# Reading a minibinder's interface with a bacterial zinc finger protein

The starting design is a helical minibinder of 94 residues, set against a bacterial DksA/TraR C4-type zinc finger domain-containing protein.

Target sequence: MRDLSRFKIRLEEMREILKSRLKVIEGEGPRYAGSEEVDIANYMNEMDSLYREKEECERTLKRVEKALKRFEKGTYGLCVDCGKEISEERLEVVPFAERCIECEKKINKVGRK

Starting design: SKYERIIKVLKVLEKEADGEAAKDVREIIEIVKKSNGDISPEDLEELKRRAKNILKNNPEFKEAIENLFIDFIAVYGDSAPLIFKLLAEVFDDQ

The two are predicted to dock like this:
Amino acid sequence: MRDLSRFKIRLEEMREILKSRLKVIEGEGPRYAGSEEVDIANYMNEMDSLYREKEECERTLKRVEKALKRFEKGTYGLCVDCGKEISEERLEVVPFAERCIECEKKINKVGRK
Amino acid sequence: SKYERIIKVLKVLEKEADGEAAKDVREIIEIVKKSNGDISPEDLEELKRRAKNILKNNPEFKEAIENLFIDFIAVYGDSAPLIFKLLAEVFDDQ
């Protein structure tokens, strides 16, 4: 069997990075220093930016945690659609990949060559 | 080294990409090589622009770009808040 433990270590690192950022975002907010319309607009833009960042972090963290759960189940590195081994080259690029490149292309339909 | 990991990821993306996307990946490789552990805000903005351009025509690289930015955060930790912000902007779906 392949030794994929280096990818588990990478996934654990990614999880800690994402969790740490989420903690900061949840306690963080832009400073509102005035009552002018420009100050209010700047405040709203900062809040929108933090919200989008939070959503992206949560989405990525969810994928990372699913990959770590697959390690626990003994299924990490196997395509969820076809059951074939996901190449280590692909796992280097996408450690949280659930599908081999062939099945991923089928799902995206963007299969632009 | 951590730079080797980033370059390895980018080389795989370059091989999988074609035409304009491959060119954008090569420009990202250039930025990483010249950064030498200290990446400027100008270079980070260029990374964002290149990543957005890649994804415009190659949405299948979404997960690779996500991983790439996380790898950047691991390497350029002092710039982590800015890099997270840029990652979110790359996937902004206005």

The binder's helix 1 lies along the target's Glu89, Glu92 and Val93. Helix 4 spans the target's Val93 to Phe96 stretch and a nonpolar patch of Met14, Ile17 and Leu18. Helix 5 rests against the target helix bearing Arg52, Glu53 and Glu56.

All structures and binding effects here are predicted by computation, and none is measured in a laboratory. Each mutant is compared with the parent sequence, the best design up to that point.

## 1. Ile70Val

What does a shorter side chain in helix 4 do?

Result: The model sees essentially no change, so the parent sequence stays. Valine reaches the target's Met14, Ile17 and Leu18 just as isoleucine does, suggesting that this nonpolar patch can spare a methyl group.

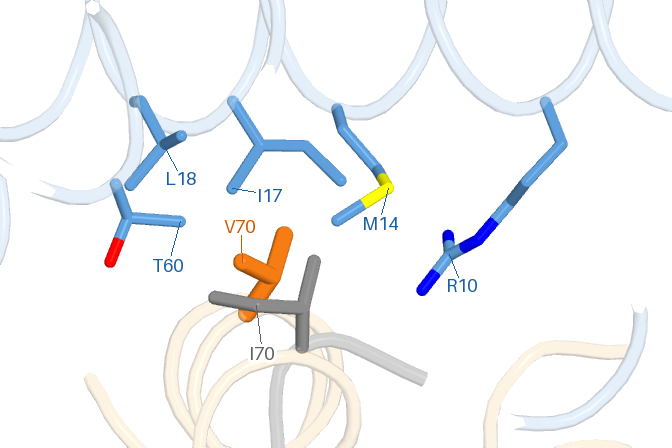
Ile70Val beside the target's Met14, Ile17 and Leu18, with the old side chain gray, the new one orange and target residues blue. Each close-up shows one of several predicted models, with close polar atoms joined by dashes; the discussion ignores those that don't recur across predictions.

## 2. Glu63Gln/Asn67Ser

How do two polar swaps in helix 4 fare?

Result: A predicted gain, and both are carried forward. Gln63 still lies against the target's Val94 and Phe96, giving up salt bridges to its Arg63 and Arg90 but escaping the like charge of its Glu104. Ser67 keeps the hydrogen bond to the target's Val93 backbone and packs against Phe96 instead of Val93 and Pro95. Small or neutral groups may suit this nonpolar stretch, though neither swap is tested alone.

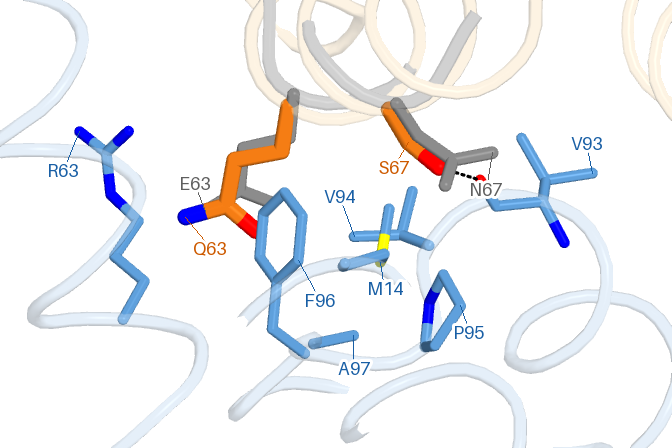
Glu63Gln/Asn67Ser with the target's Arg63 and Val93 to Phe96.

## 3. Glu66Leu

What if a helix 4 acid becomes hydrophobic?

Result: The mutant is less likely to bind, by the model, and is dropped. Glu66 forms a salt bridge with the target's Arg63 while sitting near its Glu56. Leucine merely rests against Glu56, so the bridge seems worth more than relief from that repulsion.

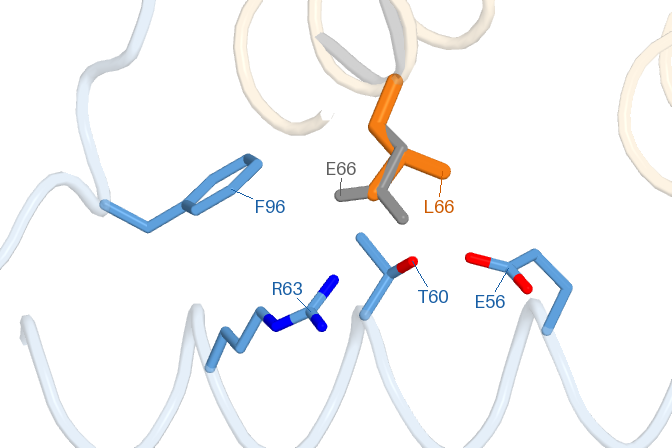
Glu66Leu near the target's Glu56 and Arg63.

## 4. Asp71Gln

Does the charge farther along helix 4 matter?

Result: Predicted binding holds level, and the swap is not kept. Aspartate's salt bridge to the target's Arg10 gives way to glutamine's contact with Met14. Either the new packing compensates or the bridge contributes little.

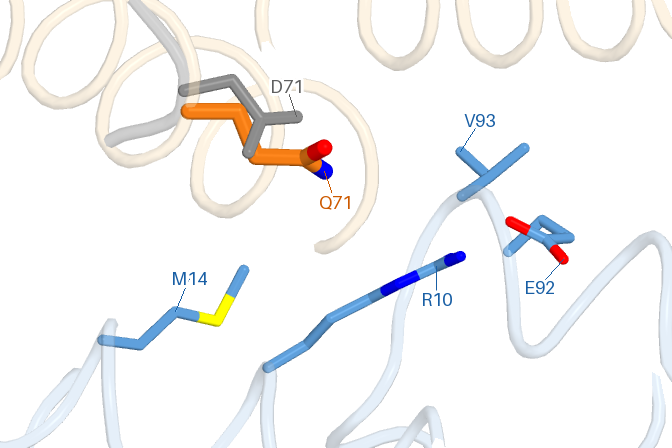
Asp71Gln near the target's Arg10 and Met14.

## 5. Phe91Tyr

What does an added hydroxyl do in helix 5?

Result: It brings a predicted loss, and phenylalanine stays. Phe91 lies against the target's Glu56, which tyrosine only grazes. The binder's Phe84 also loses touch with the target's Ile17 and Arg21, so the longer, more polar ring may unsettle the helix's seating.

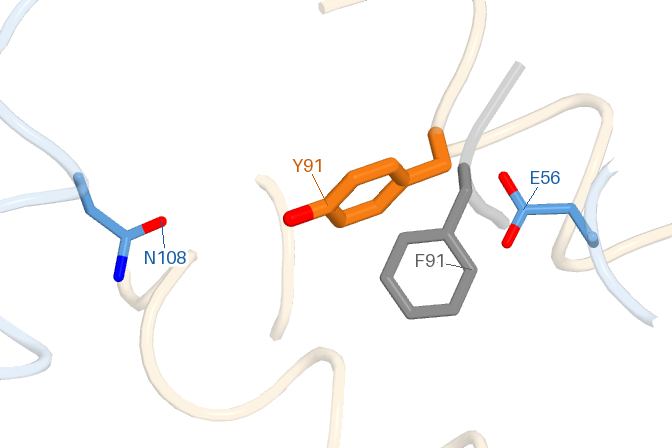
Tyrosine in place of Phe91, with the target's Glu56 and Asn108.

## 6. Arg5Ile

How does helix 1 respond to trading a charge for a branched hydrocarbon?

Result: No appreciable change is predicted, and the parent sequence stands. Arg5 pairs with the target's Glu13 but also presses against the positive Arg10. Isoleucine loses the bridge and scarcely meets Arg10, perhaps removing an attraction and a repulsion that roughly cancel.

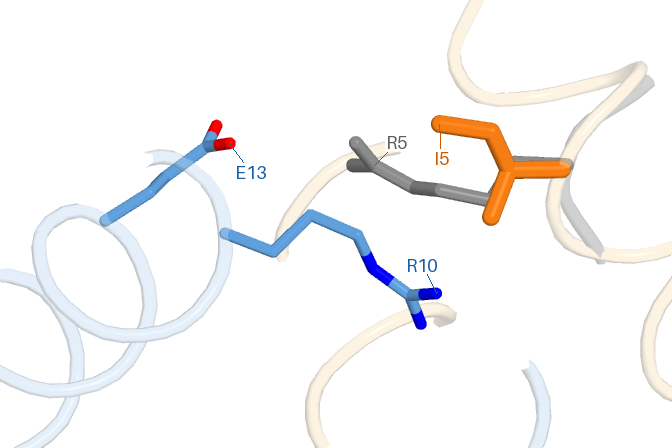
Arg5Ile beside the target's Arg10 and Glu13.

## 7. Ala88Lys

What happens when a small helix 5 residue becomes long and positive?

Result: The model makes binding less likely, so alanine remains. Ala88 sits against the target's Glu53. Lysine forms no salt bridge with that acid and only brushes Ser49, suggesting that the spot is too tight for a long side chain.

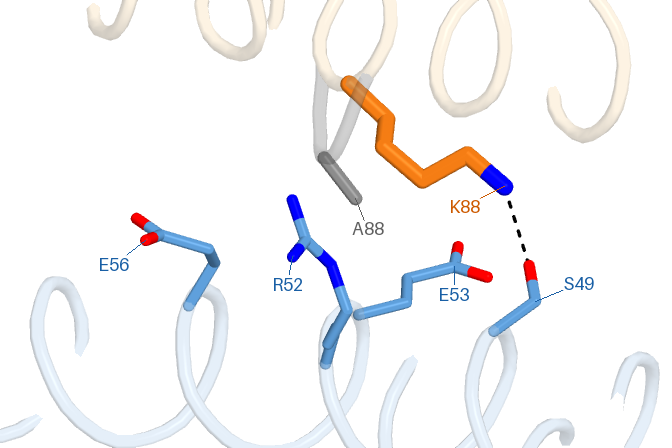
Ala88Lys among the target's Ser49, Arg52, Glu53 and Glu56.

## 8. Ile70Thr/Phe84Leu

What follows from shrinking residues in helices 4 and 5 together?

Result: A large predicted loss rules the pair out. Thr70 keeps isoleucine's partners but brings a hydroxyl to a nonpolar patch. Phe84 spans the target's Ile17, Leu18, Arg21, Glu53 and Cys57, whereas leucine reaches only Glu53. Both the added polarity and the lost packing could contribute.

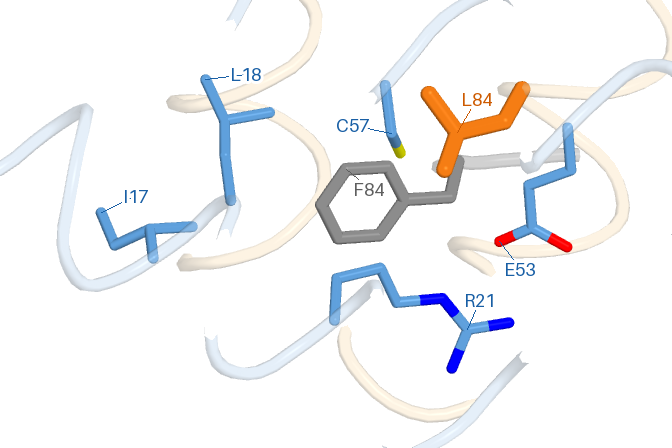
Phe84Leu with the target's Ile17, Leu18, Arg21, Glu53 and Cys57.

## 9. Glu16Asp/Pro81Glu

How do a shorter acid in helix 1 and a new acid in helix 5 fare?

Result: The prediction is about even, and neither is retained. Asp16 withdraws from the like charge of the target's Glu89. Glu81 settles against the target's Arg21, which proline hardly reaches, but approaches its negative Glu28. One repulsion may simply replace another.

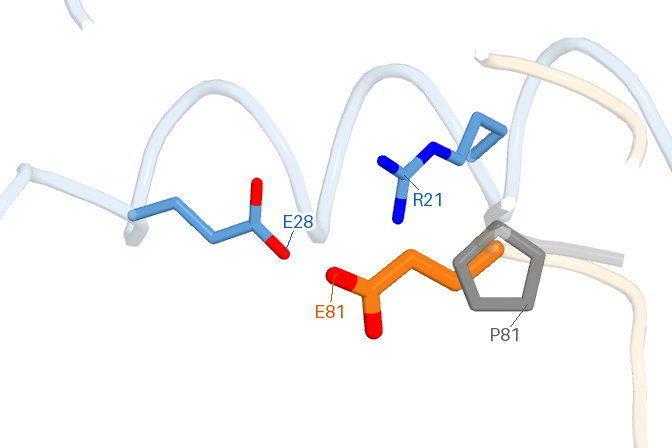
Pro81Glu near the target's Arg21 and Glu28.

## 10. Glu66Val/Ser67Thr

What about neighbouring beta-branched residues in helix 4?

Result: This mutant is less likely to bind, by the model, and is set aside. Val66 touches the target's Thr60 but forfeits the bridge to its Arg63, as leucine does. Thr67 leans on the target's Val93, losing serine's hydrogen bond to that backbone and its contact with Phe96. Either swap could be costly, and beta branching also tends to disfavor helices.

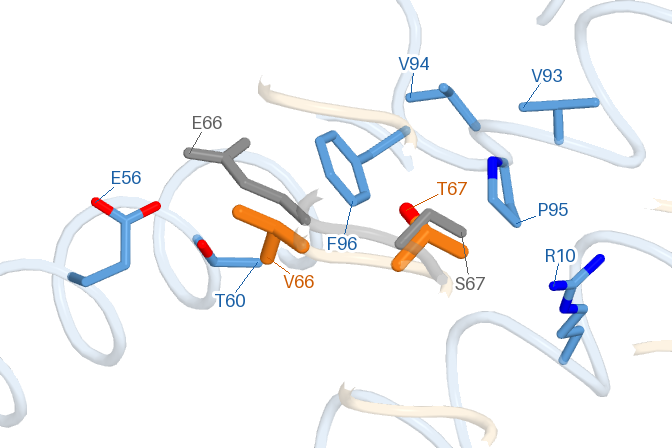
Glu66Val/Ser67Thr with the target's Glu56, Thr60, Val93 and Phe96.

## 11. Phe91Met

What if a flexible chain replaces this helix 5 ring?

Result: Binding becomes more likely, by the model, and Met91 joins the parent sequence. Both side chains lie against the target's Glu56, so the contacts do not explain the gain. Methionine may adapt to that surface more easily than the rigid rings of phenylalanine or tyrosine.

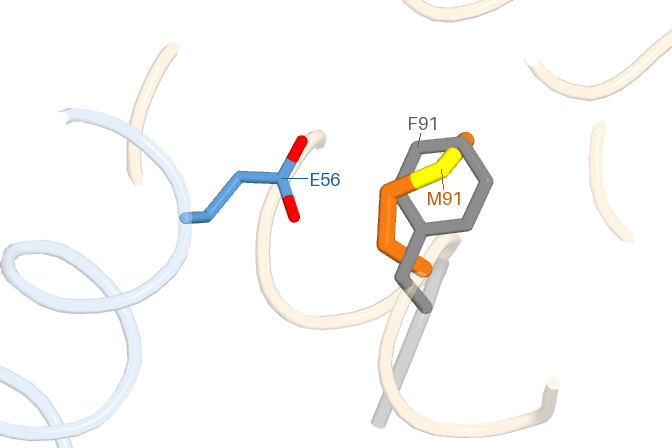
Phe91Met beside the target's Glu56.

## 12. Phe84Asp

How does an acid compare with the other helix 5 phenylalanine?

Result: The outcome is a predicted loss, and Phe84 stays. Aspartate makes a salt bridge with the target's Arg21 but abandons Ile17, Leu18, Glu53 and Cys57. Together with the leucine mutant, this suggests that broad packing is what counts here.

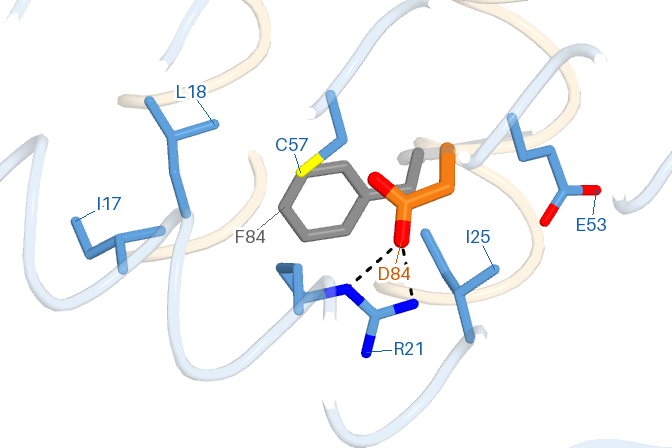
Phe84Asp with the target's Ile17, Leu18, Arg21, Glu53 and Cys57.

## 13. Arg5Asp/Ala88Met

What comes of reversing a helix 1 charge while enlarging a helix 5 residue?

Result: The mutant is far less likely to bind, by the model, and is discarded. Asp5 loses the target's Arg10 and Glu13 and finds no lasting partner. Met88 trades the target's Glu53 for Arg52 and Glu56, while the binder's Met91 loses its hold on Glu56. Crowding at 88 would fit the lysine mutant, but the charge reversal may share the blame.

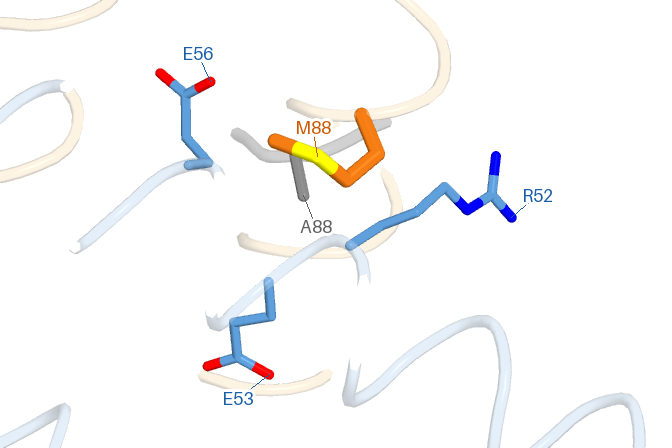
Ala88Met against the target's Arg52, Glu53 and Glu56.

## 14. Asp92Asn

What does neutralizing an acid late in helix 5 do?

Result: The model finds little difference, so aspartate stays. Asparagine gives up the salt bridge to the target's Arg52 and only skims Arg52 and Arg59. This ion pair appears dispensable, perhaps because water competes for it.

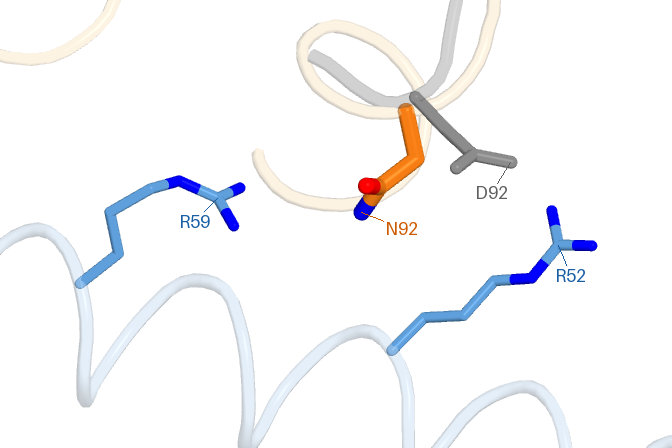
Asp92Asn near the target's Arg52 and Arg59.

## 15. Val9Tyr/Lys85His

How do new rings in helices 1 and 5 fare?

Result: They produce a predicted loss and are not kept. Tyr9 retains valine's contact with the target's Val93 and adds Glu92. His85 hydrogen-bonds to the target's Ser49, which lysine barely reaches. These added contacts leave the loss unexplained.

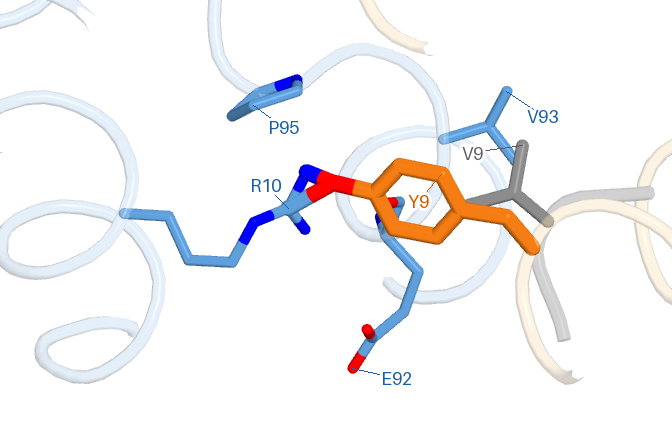
Val9Tyr near the target's Glu92 and Val93.

## 16. Glu60Asp/Ala64Arg

What about a shorter loop acid together with an arginine in helix 4?

Result: The model predicts a gain, and both enter the parent sequence. Asp60 keeps the target's Asn108 but lets go of Lys105. Arg64 lies along the target's Val93 and Val94, which alanine scarcely touches, despite the nearby positive Arg90. Arginine's hydrocarbon stem may supply useful packing, though the two swaps cannot be credited separately.

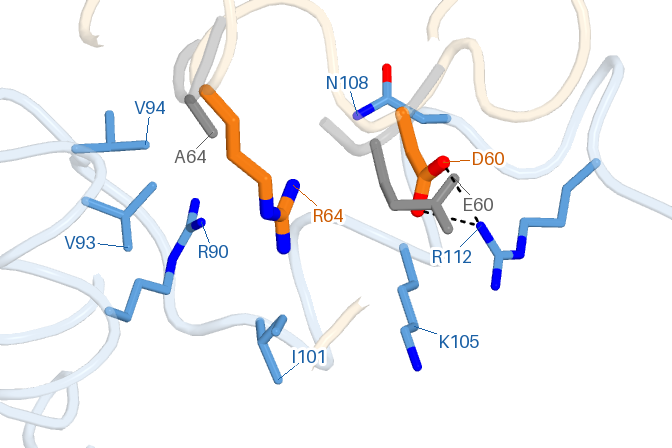
Glu60Asp/Ala64Arg with the target's Arg90, Val93, Val94, Lys105 and Asn108.

## 17. Lys2Asn/Ile70Val

What happens when valine at 70 accompanies a swap near the binder's N-terminus?

Result: Predicted binding falls sharply, and the parent sequence stands. Lys2 has no stable target partner, and Asn2 only brushes the target's Arg10, Glu13 and Ile17. Val70 keeps the same nonpolar patch, but the binder shifts, and helix 1 loses packing against the target's Glu89 and Glu92. Since Ile70Val alone is neutral in the starting design, suspicion falls on Asn2 or on the combination in this newer background.

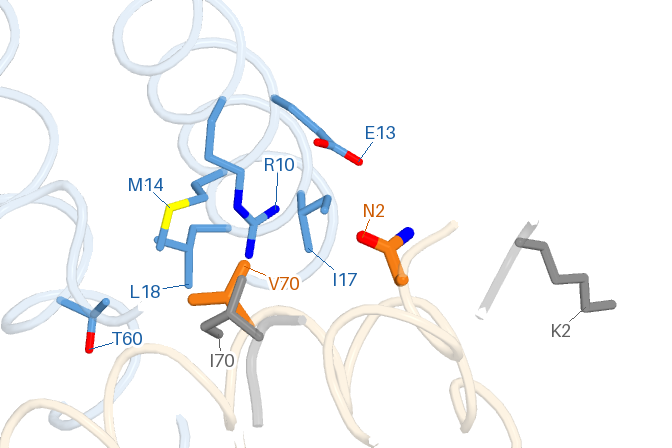
Lys2Asn/Ile70Val with the target's Arg10, Glu13, Met14, Ile17 and Leu18.

## 18. Val9Ala/Glu16Met

How does helix 1 take one smaller residue and one fewer charge?

Result: A large predicted loss follows, and both are dropped. Ala9 still meets the target's Val93 but loses Glu92, which valine reaches in this parent sequence. Met16, like glutamate, only grazes the target's Ile101. Thinner packing at 9 may contribute, but hardly explains a loss this size.

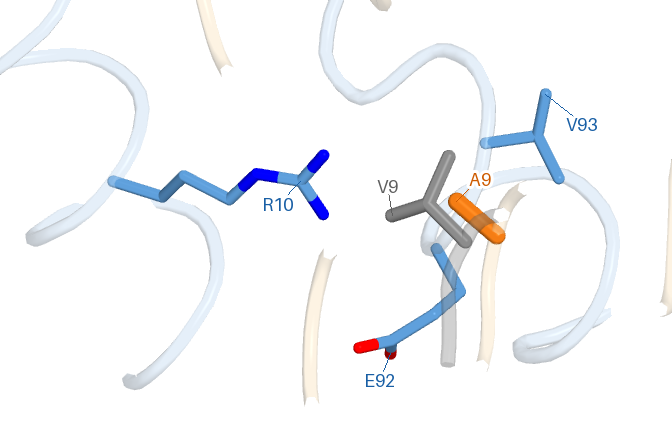
Val9Ala beside the target's Glu92 and Val93.

## What this target wants from a binder

The best design is mutant 16, which carries Glu60Asp/Glu63Gln/Ala64Arg/Asn67Ser/Phe91Met. By the model, it is far more likely to bind than the starting design, and its interface is predicted with confidence.

Final design: SKYERIIKVLKVLEKEADGEAAKDVREIIEIVKKSNGDISPEDLEELKRRAKNILKNNPDFKQRIESLFIDFIAVYGDSAPLIFKLLAEVMDDQ

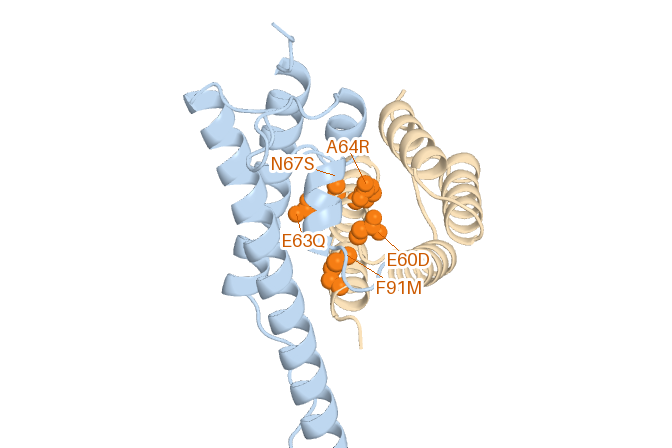
The final complex, with the target pale blue, the binder pale orange and side chains that differ from the start as orange spheres.

The predictions favor a nonpolar center. Binder position 70 takes isoleucine, or valine in the starting background, against the target's Met14, Ile17 and Leu18. Position 84 does best with a broad aromatic ring bridging two target helices. Farther along helix 5, small Ala88 and flexible Met91 suit the target's Glu53 and Glu56.

Along the target's Val93 to Phe96 stretch, the predictions favor neutral Gln63, long Arg64 and small, hydrogen-bonding Ser67, with Asp60 in the preceding loop. These arrive in pairs, so their individual worth is uncertain. Valine is likewise the safest choice at binder position 9, though its replacements are never tested alone.

Salt bridges appear unequal. The binder's Glu66, paired with the target's Arg63, seems worth keeping, while those from the binder's Arg5, Asp71 and Asp92 can each go with little predicted effect. The predictions argue against hydrophobic replacements at 66, smaller residues at 84, long side chains at 88 and tyrosine at 91.